# Designing a minibinder for a CopG-like protein

The target is a CopG-like ribbon-helix-helix domain-containing protein from an unclassified Microcoleus.

Target sequence: MYASKQAMPSKKPVITIRVNPEEYEVLQEWADSEFRSVPSLVLAFVRKTLLERKQQHPDYRTQQPKSK

Starting binder sequence: MAKSSRSEIRKKGILILMKTYVDMIEDLKKNKDDDDDDDVDELINALVDAIKSLAPYTDDPKAAKKFIKKAEKIANS

Modelled complex:
């Protein structure tokens, strides 16, 4: 079992969002219209795509996580 | 700039998001100089796919096509 908060996670990638102020205003307005934050909006499409890729290749990771 | 309709805001935001995803791919490739695991590669591939999946919903298909080409170029570099 991992530590309680995964204090020893593998090298999880860090995503940095780079937008100028004008672009940020558009993203903020869009996120507000969806009743979510900008980070939540950005992550939603990434998460959706990661899930779709897993469904196309269910054995993509032949060694399944050892959570069970 | 005056507030646009909800659909226009989304279309503008989608283009900005695609551009932002290209920047993310570029950053991940740069930080990948280490012998990173497959999680970074999968994230890069997912970002490319995300850009492609968003392209039909933009109001500027030429810009969307440029972002796709740029994303693929960086991902494969």
């Amino acid at each position: 079992m991992y530590a309680s908060k995964q204090a020893m996670p593998s090298k999880k990638p860090v995503i940095t969002i780079r937008v100028n102020p004008e672009e940020y205003e558009v993203l903020q307005e869009w996120a507000d219209s969806e009743f979510r934050s900008v980070p939540s909006l950005v992550l939603a499409f990434v998460r959706k795509t990661l899930l779709e890729r897993k469904q196309q290749h269910p054995d993509y990771r032949t060694q399944q996580p050892k959570s069970k | 700039m005056a507030k646009s309709s909800r659909s226009e805001i989304r279309k503008k935001g989608i283009l900005i998001l695609m551009k932002t995803y290209v920047d993310m791919i570029e950053d991940l490739k740069k930080n990948k100089d280490d012998d990173d695991d497959d999680d970074v590669d999968e994230l890069i591939n997912a970002l490319v796919d995300a850009i492609k999946s968003l392209a039909p919903y933009t109001d500027d298909p030429k810009a969307a096509k440029k972002f796709i080409k740029k994303a693929e170029k960086i991902a494969n570099s």

None of these binders was made or tested, so every structure and outcome here is a prediction.

## The two helices that face the target

What happens with Lys19Met + Ala46Pro, where the binder's Lys19 in helix 1 forms a salt bridge with target Glu23, and its Ala46 in helix 2 rests against target Leu50?

Computed binding goes down, and the starting design remains the reference, the best design so far on which each trial builds. The variant cannot be placed reliably on the target. A lost charge pair or a proline disrupting helix 2 could be responsible.

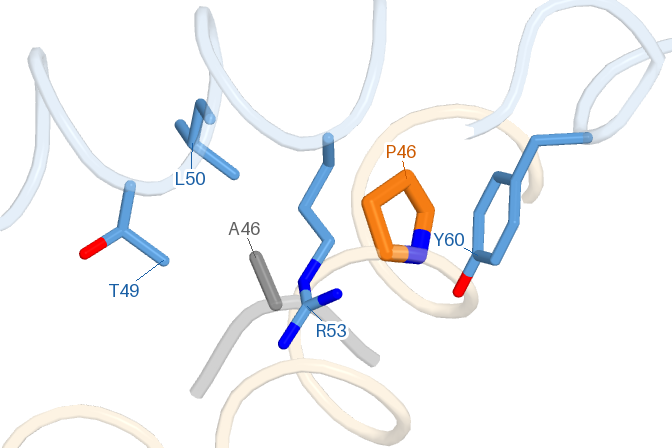
Ala46Pro is shown near target Thr49, Leu50, Arg53 and Tyr60, with the old side chain in gray, the new one in orange and target residues in blue. Throughout, dashed lines are the polar contacts of just the one model drawn; a bond that most other predictions lack is treated as absent in the text.

In helix 1, Arg10 and Ile14 touch target Trp30, Thr20 touches target Ile17, and Tyr21 lies against target Val42, Phe45 and Val46, hydrogen bonding to the Val42 backbone. How does Arg10Lys + Ile14His + Thr20Ile + Tyr21Phe fare?

It comes out level in the prediction and is not kept. The packing persists, Ile20 also reaches target Val19, and Phe21 loses the hydrogen bond. That bond may matter little, or another change may offset its loss.

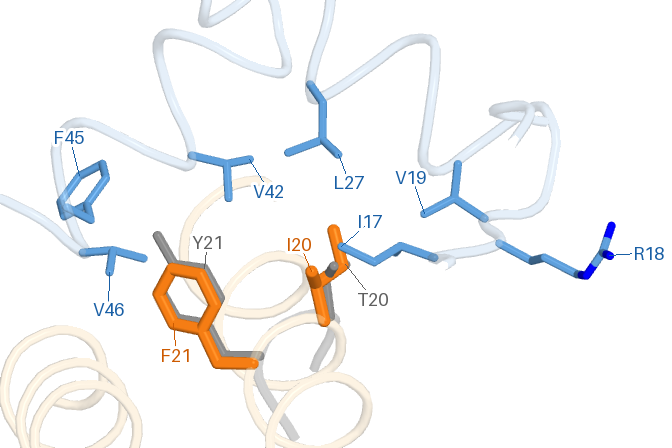
Tyr21Phe and Thr20Ile are shown with target Ile17, Val19, Val42, Phe45 and Val46.

## Along helix 2

Does Asp39Glu matter, at a helix 2 position with no lasting target contact?

Computed binding holds steady, and the reference stands. Glu39 keeps the charge and finds no regular partner either.

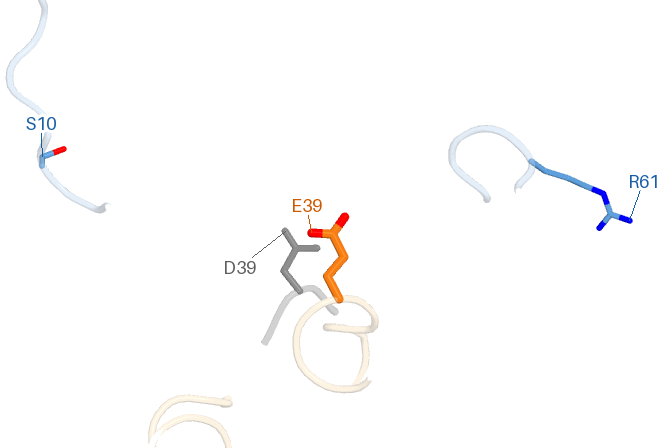
Asp39Glu is shown with target Ser10 and Arg61.

The binder's Leu43 sits against target Pro13 and Ile15. What does Leu43Phe do?

The prediction is about the same, so leucine stays. Phe43 keeps target Ile15 and trades Pro13 for Val46 and Leu50. Elsewhere, binder Asp23 gains a salt bridge to target Arg18, and binder Leu47 meets target Val46. The ring seems to rearrange the packing without improving it.

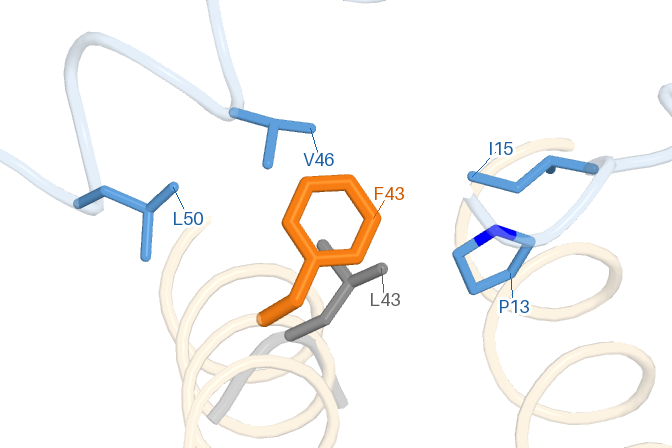
Leu43Phe is shown with target Pro13, Ile15, Val46 and Leu50.

What about Asn31Gln + Ser53Leu, given that Asn31 in helix 1 has no stable contact and Ser53 in helix 2 only grazes target Thr49?

The pair comes out ahead in the prediction and becomes the reference. Leu53 lies against target Phe45, Lys48 and Thr49, while Gln31 has no steady partner here. Binder Asn45 and Ala50 now touch target Arg53 and Phe45 respectively, and binder Ala46 gains a backbone hydrogen bond to target Thr49, though binder Glu42 stops packing against Arg53. Leucine's added nonpolar surface is the likelier cause, but neither change is tried alone.

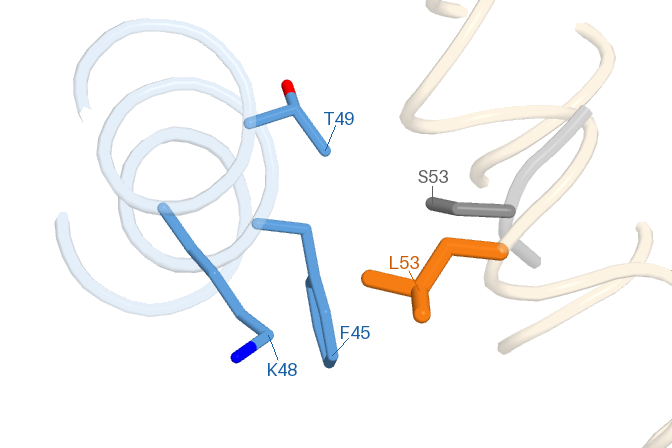
Ser53Leu is shown with target Phe45, Lys48 and Thr49.

## Helix 1 and its neighbours across the interface

The binder's Ile16 touches target Glu23, Val26 and Leu27, and its Met24 touches target Ile15. Its Asp27 and Glu42 form salt bridges with target Arg18 and Arg53 respectively. What follows from Ile16Val + Met24Gln + Asp27Tyr + Glu42Trp?

Computed binding goes down, and the set is dropped. Val16 keeps the same partners, Gln24 hydrogen bonds to the backbone of target Val14 and Thr16, and Trp42 meets target Arg53, His57 and Tyr60. Tyr27 only brushes target Arg18. The lost salt bridges may outweigh the new contacts.

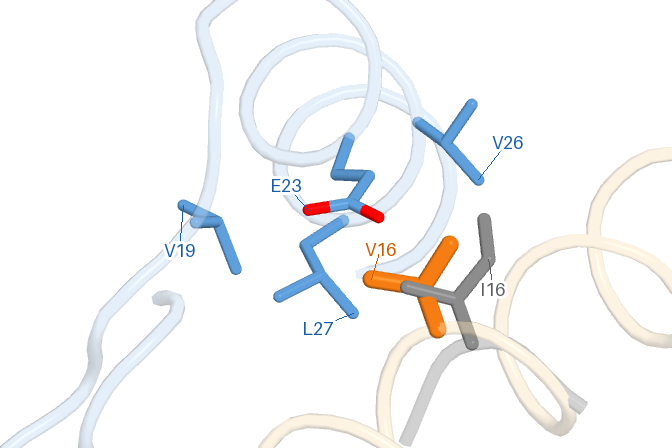
Ile16Val is shown with target Val19, Glu23, Val26 and Leu27.

Early in helix 1, Ile9 touches target Glu29 and Trp30, and Arg10 also leans on Trp30. How does Ile9Glu + Arg10Gln compare?

It falls far behind in the prediction, with no dependable binding arrangement, and is discarded. Placing an acid beside target Glu29 while removing a neighbouring positive charge may be unfavourable, but this trial cannot separate the two effects.

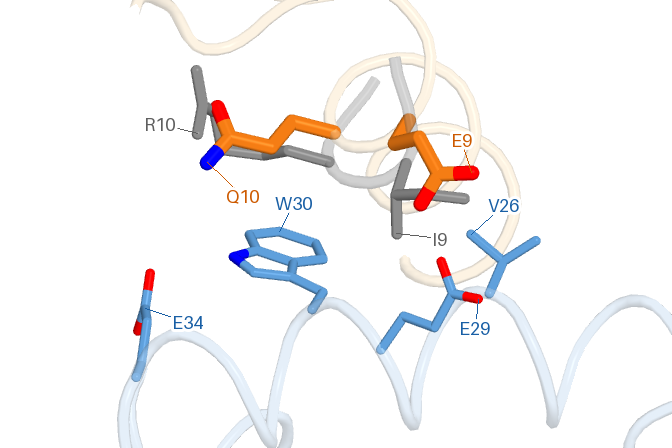
Ile9Glu and Arg10Gln are shown with target Val26, Glu29, Trp30 and Glu34.

What does Ile14Tyr do, at another binder position resting on target Trp30?

Computed binding is essentially unchanged, and the change is not adopted. Tyr14 still touches Trp30, and binder Leu17 gains target Leu27. Either side chain appears able to cover the tryptophan.

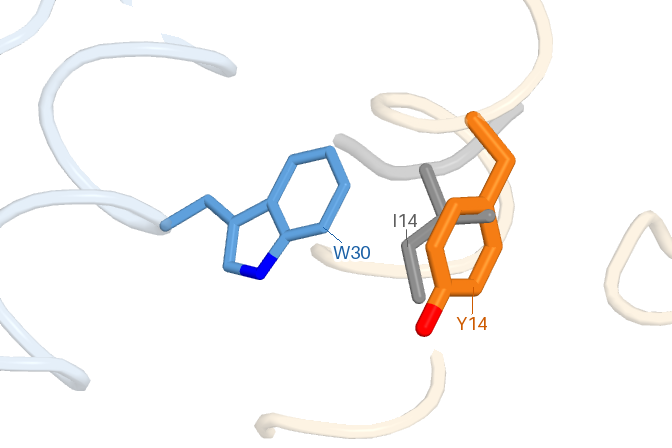
Ile14Tyr is shown with target Trp30.

And Ile14Tyr + Asp38Pro + Asp39Glu + Leu47Ile, where binder Ile14 touches target Trp30, binder Leu47 touches target Val46, and neither aspartate has a lasting contact?

Computed binding goes up, and all four changes enter the reference. The changed positions have the same contacts as before, while binder Leu17 gains target Leu27 and binder Glu42 again packs against target Arg53. These contacts do not clearly explain the gain. Since Ile14Tyr and Asp39Glu were each neutral alone, proline may steady the start of helix 2, or Ile47 may fit better.

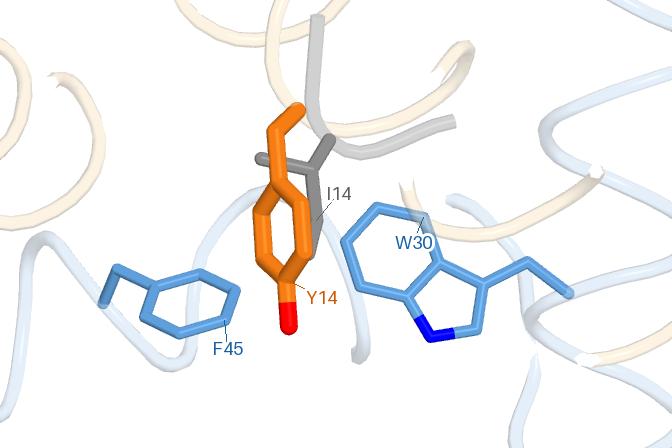
Ile14Tyr is shown with target Trp30 and Phe45.

Binder Ile16 touches target Glu23, Val26 and Leu27, and binder Leu28 skims target Pro13 and Val14. In helix 2, Leu53 and Leu54 meet target Lys48 and Phe45 respectively. Where does Ile16Val + Leu28Tyr + Leu53Ile + Leu54Phe land?

It lands far behind the reference in the prediction and is set aside. No trustworthy complex emerges. The larger rings may crowd the interface, and the branching of valine and isoleucine near the backbone suits helices less well than leucine's shape does, but no single change can be blamed.

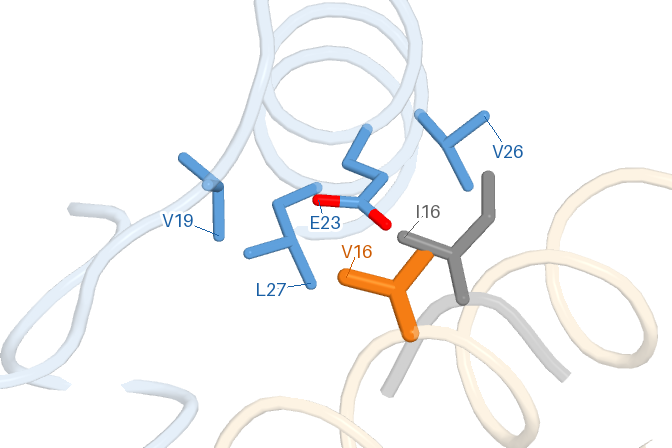
Ile16Val is shown with target Val19, Glu23, Val26 and Leu27.

## Around the target's Phe45 and Arg53

What comes of Gly13Pro + Asp27Glu + Asp49Glu + Leu54Lys? Binder Gly13 lightly touches target Val26, Leu27 and Trp30, and binder Asp27 pairs with target Arg18. In helix 2, Asp49 touches target Thr49 and pairs with target Arg53, while Leu54 covers target Phe45.

Computed binding goes down sharply, and nothing is kept. The binder's placement becomes uncertain. Proline within helix 1 and a charge beside the target's phenylalanine are more plausible causes than the two lengthened acids.

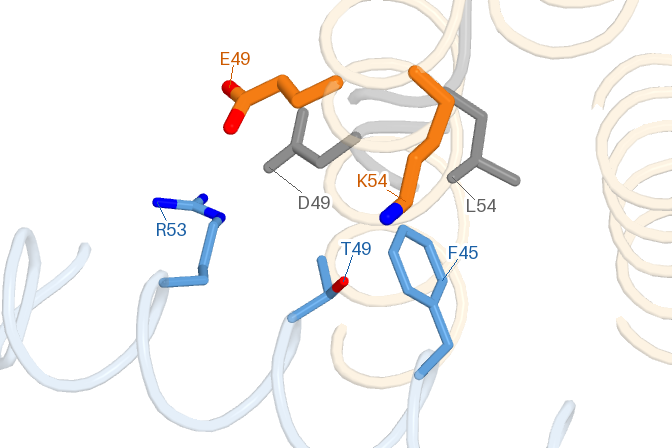
Asp49Glu and Leu54Lys are shown with target Phe45, Thr49 and Arg53.

The binder's Glu42 lies against target Arg53 and forms a salt bridge with it. What is the effect of Glu42Leu?

This single change comes out ahead in the prediction and is carried forward. Leu42 nestles among target Leu50, Arg53, Lys54 and Tyr60. Nonpolar packing, probably including the carbon stems of the charged residues, seems worth more here than the salt bridge. A bridge between binder Arg10 and target Glu34 also disappears.

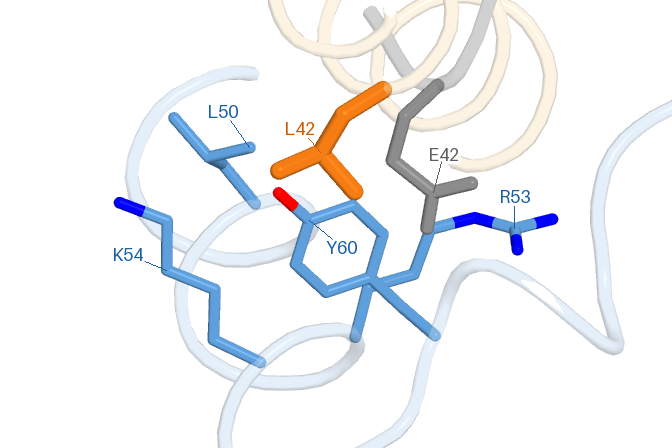
Glu42Leu is shown with target Leu50, Arg53, Lys54 and Tyr60.

## Helix 3 and the margins of the interface

Does Phe67Tyr have an effect from helix 3, where Phe67 makes no sustained target contact?

The prediction hardly moves, so Phe67 stays. Tyr67 also lacks a steady contact. The bridge from binder Arg10 to target Glu34 returns, which suggests that it contributes little.

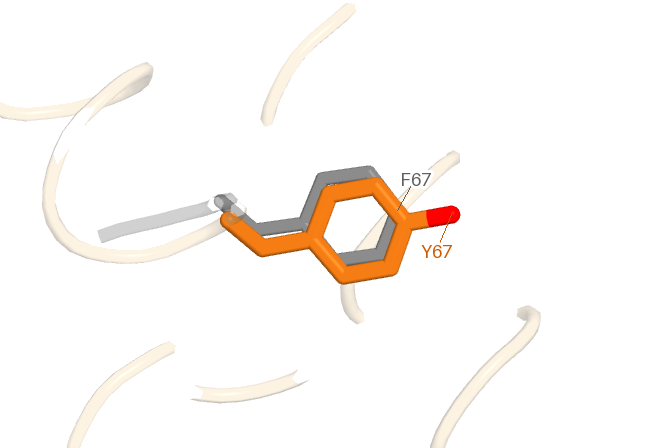
Phe67Tyr is shown, with no target residue close enough to draw.

Binder Lys12 grazes target Val26, while binder Tyr14 and Leu54 cover target Trp30 and Phe45 respectively. Binder Gln31 by now touches target Val14 and hydrogen bonds to its backbone. How does Lys12Phe + Tyr14Ile + Gln31Ile + Leu54Arg perform?

Computed binding goes down steeply, leaving the reference in place, and no reliable contacts can be read. Isoleucine cannot make glutamine's side-chain hydrogen bond, and arginine puts a charge at a nonpolar contact. Either could contribute.

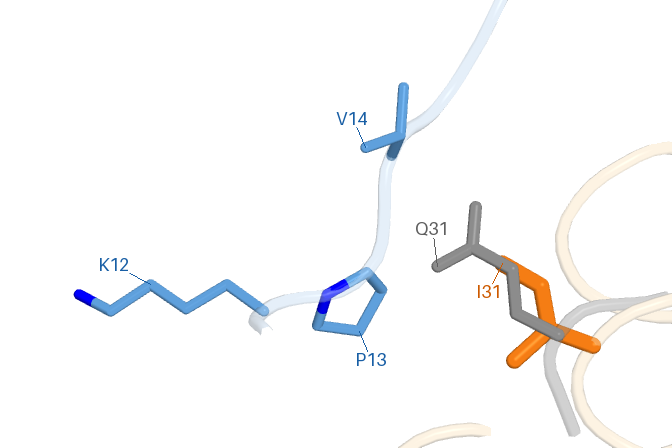
Gln31Ile is shown with target Lys12, Pro13 and Val14.

What about Gln31Ser + Leu53Phe, with binder Gln31 bonded to the backbone of target Val14 and binder Leu53 against target Lys48?

The pair comes out behind in the prediction and is dropped. Phe53 touches target Phe45 as well as Lys48, but Ser31 holds no steady contact. Serine is probably too short to reach the target backbone, although the bulkier Phe53 may also carry a cost.

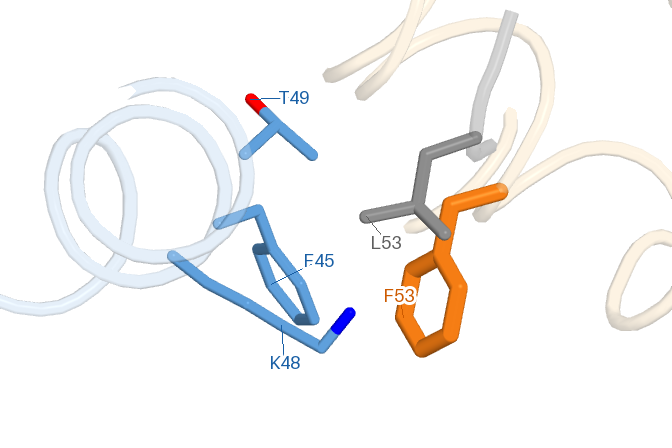
Leu53Phe is shown with target Phe45, Lys48 and Thr49.

In helix 1, Asp23 makes only glancing contact with target Arg18. Does Asp23Asn shift the result?

Computed binding stays level, and Asp23 is retained. Asn23 settles against Arg18, while binder Thr20 switches from target Ile17 to Val19. The charge at this position appears dispensable.

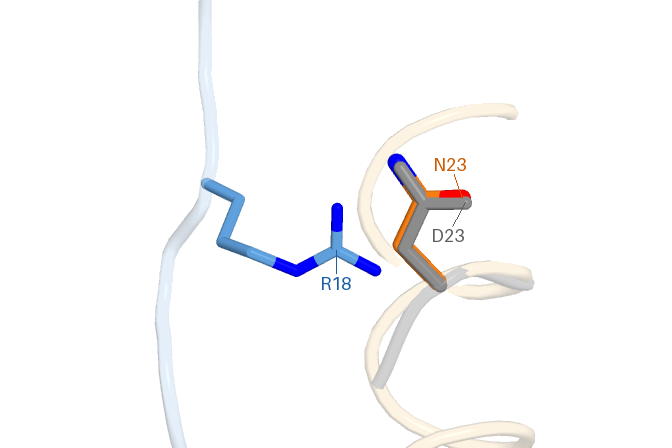
Asp23Asn is shown with target Arg18.

Binder Ile9 touches target Glu29 and Trp30, and binder Asn45 touches target Arg53. What does Ile9Glu + Asn45Leu bring?

It roughly ties with the reference in the prediction and is not kept. Glu9 loses the packing and sits near the like charge of target Glu29, while Leu45 still touches target Arg53. The earlier large drop with Ile9Glu may therefore have depended on Arg10Gln, though Leu45 or the improved reference could be masking a cost.

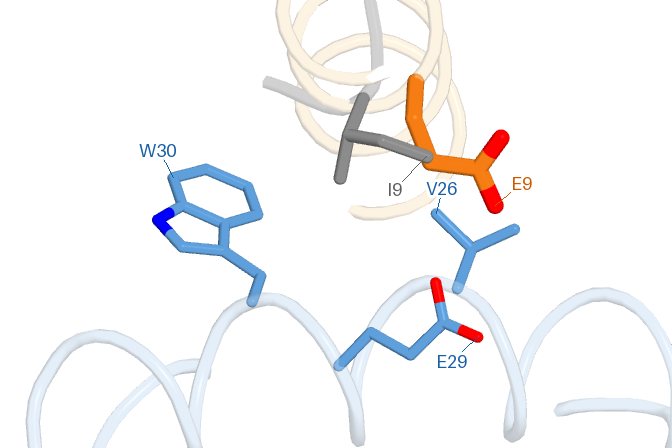
Ile9Glu is shown with target Val26, Glu29 and Trp30.

## The whole interface

The best design carries Ile14Tyr + Asn31Gln + Asp38Pro + Asp39Glu + Glu42Leu + Leu47Ile + Ser53Leu. It comes out far ahead of the start in the prediction, with a confidently modelled interface.

Final binder sequence: MAKSSRSEIRKKGYLILMKTYVDMIEDLKKQKDDDDDPEVDLLINAIVDAIKLLAPYTDDPKAAKKFIKKAEKIANS

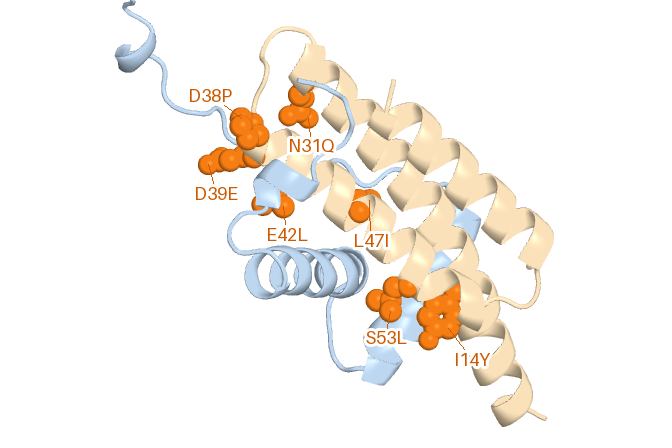
The final complex is shown with the target in pale blue, the binder in pale orange and the side chains that differ from the start as orange spheres.

The predictions favor a broad nonpolar face across two binder helices. In helix 1, Ile9, Arg10, Tyr14 and Leu17 surround target Trp30, Ile16 covers target Val26 and Leu27, and an aromatic residue at position 21 meets target Val42 and Val46. In helix 2, leucine at position 42, beside target Leu50 and Tyr60, is the only gain traced to a single change. Binder Leu43, Ile47, Leu53 and Leu54 extend that face, with alanines at positions 46 and 50 fitting close to the target.

Around this face, the favored design keeps polar partners: binder Lys19, Asp27, Asp35 and Asp49 pair with target Glu23, Arg18, Lys11 and Arg53 respectively, and binder Gln31 reaches the backbone of target Val14.

The predictions argue against prolines inside the binder's contact helices, shortening Gln31, giving up the Lys19 or Asp27 salt bridges, combining Ile9Glu with Arg10Gln, and replacing Leu54 with a charged or bulkier residue. Each of these cautions comes from changes made together, so the individual costs remain uncertain.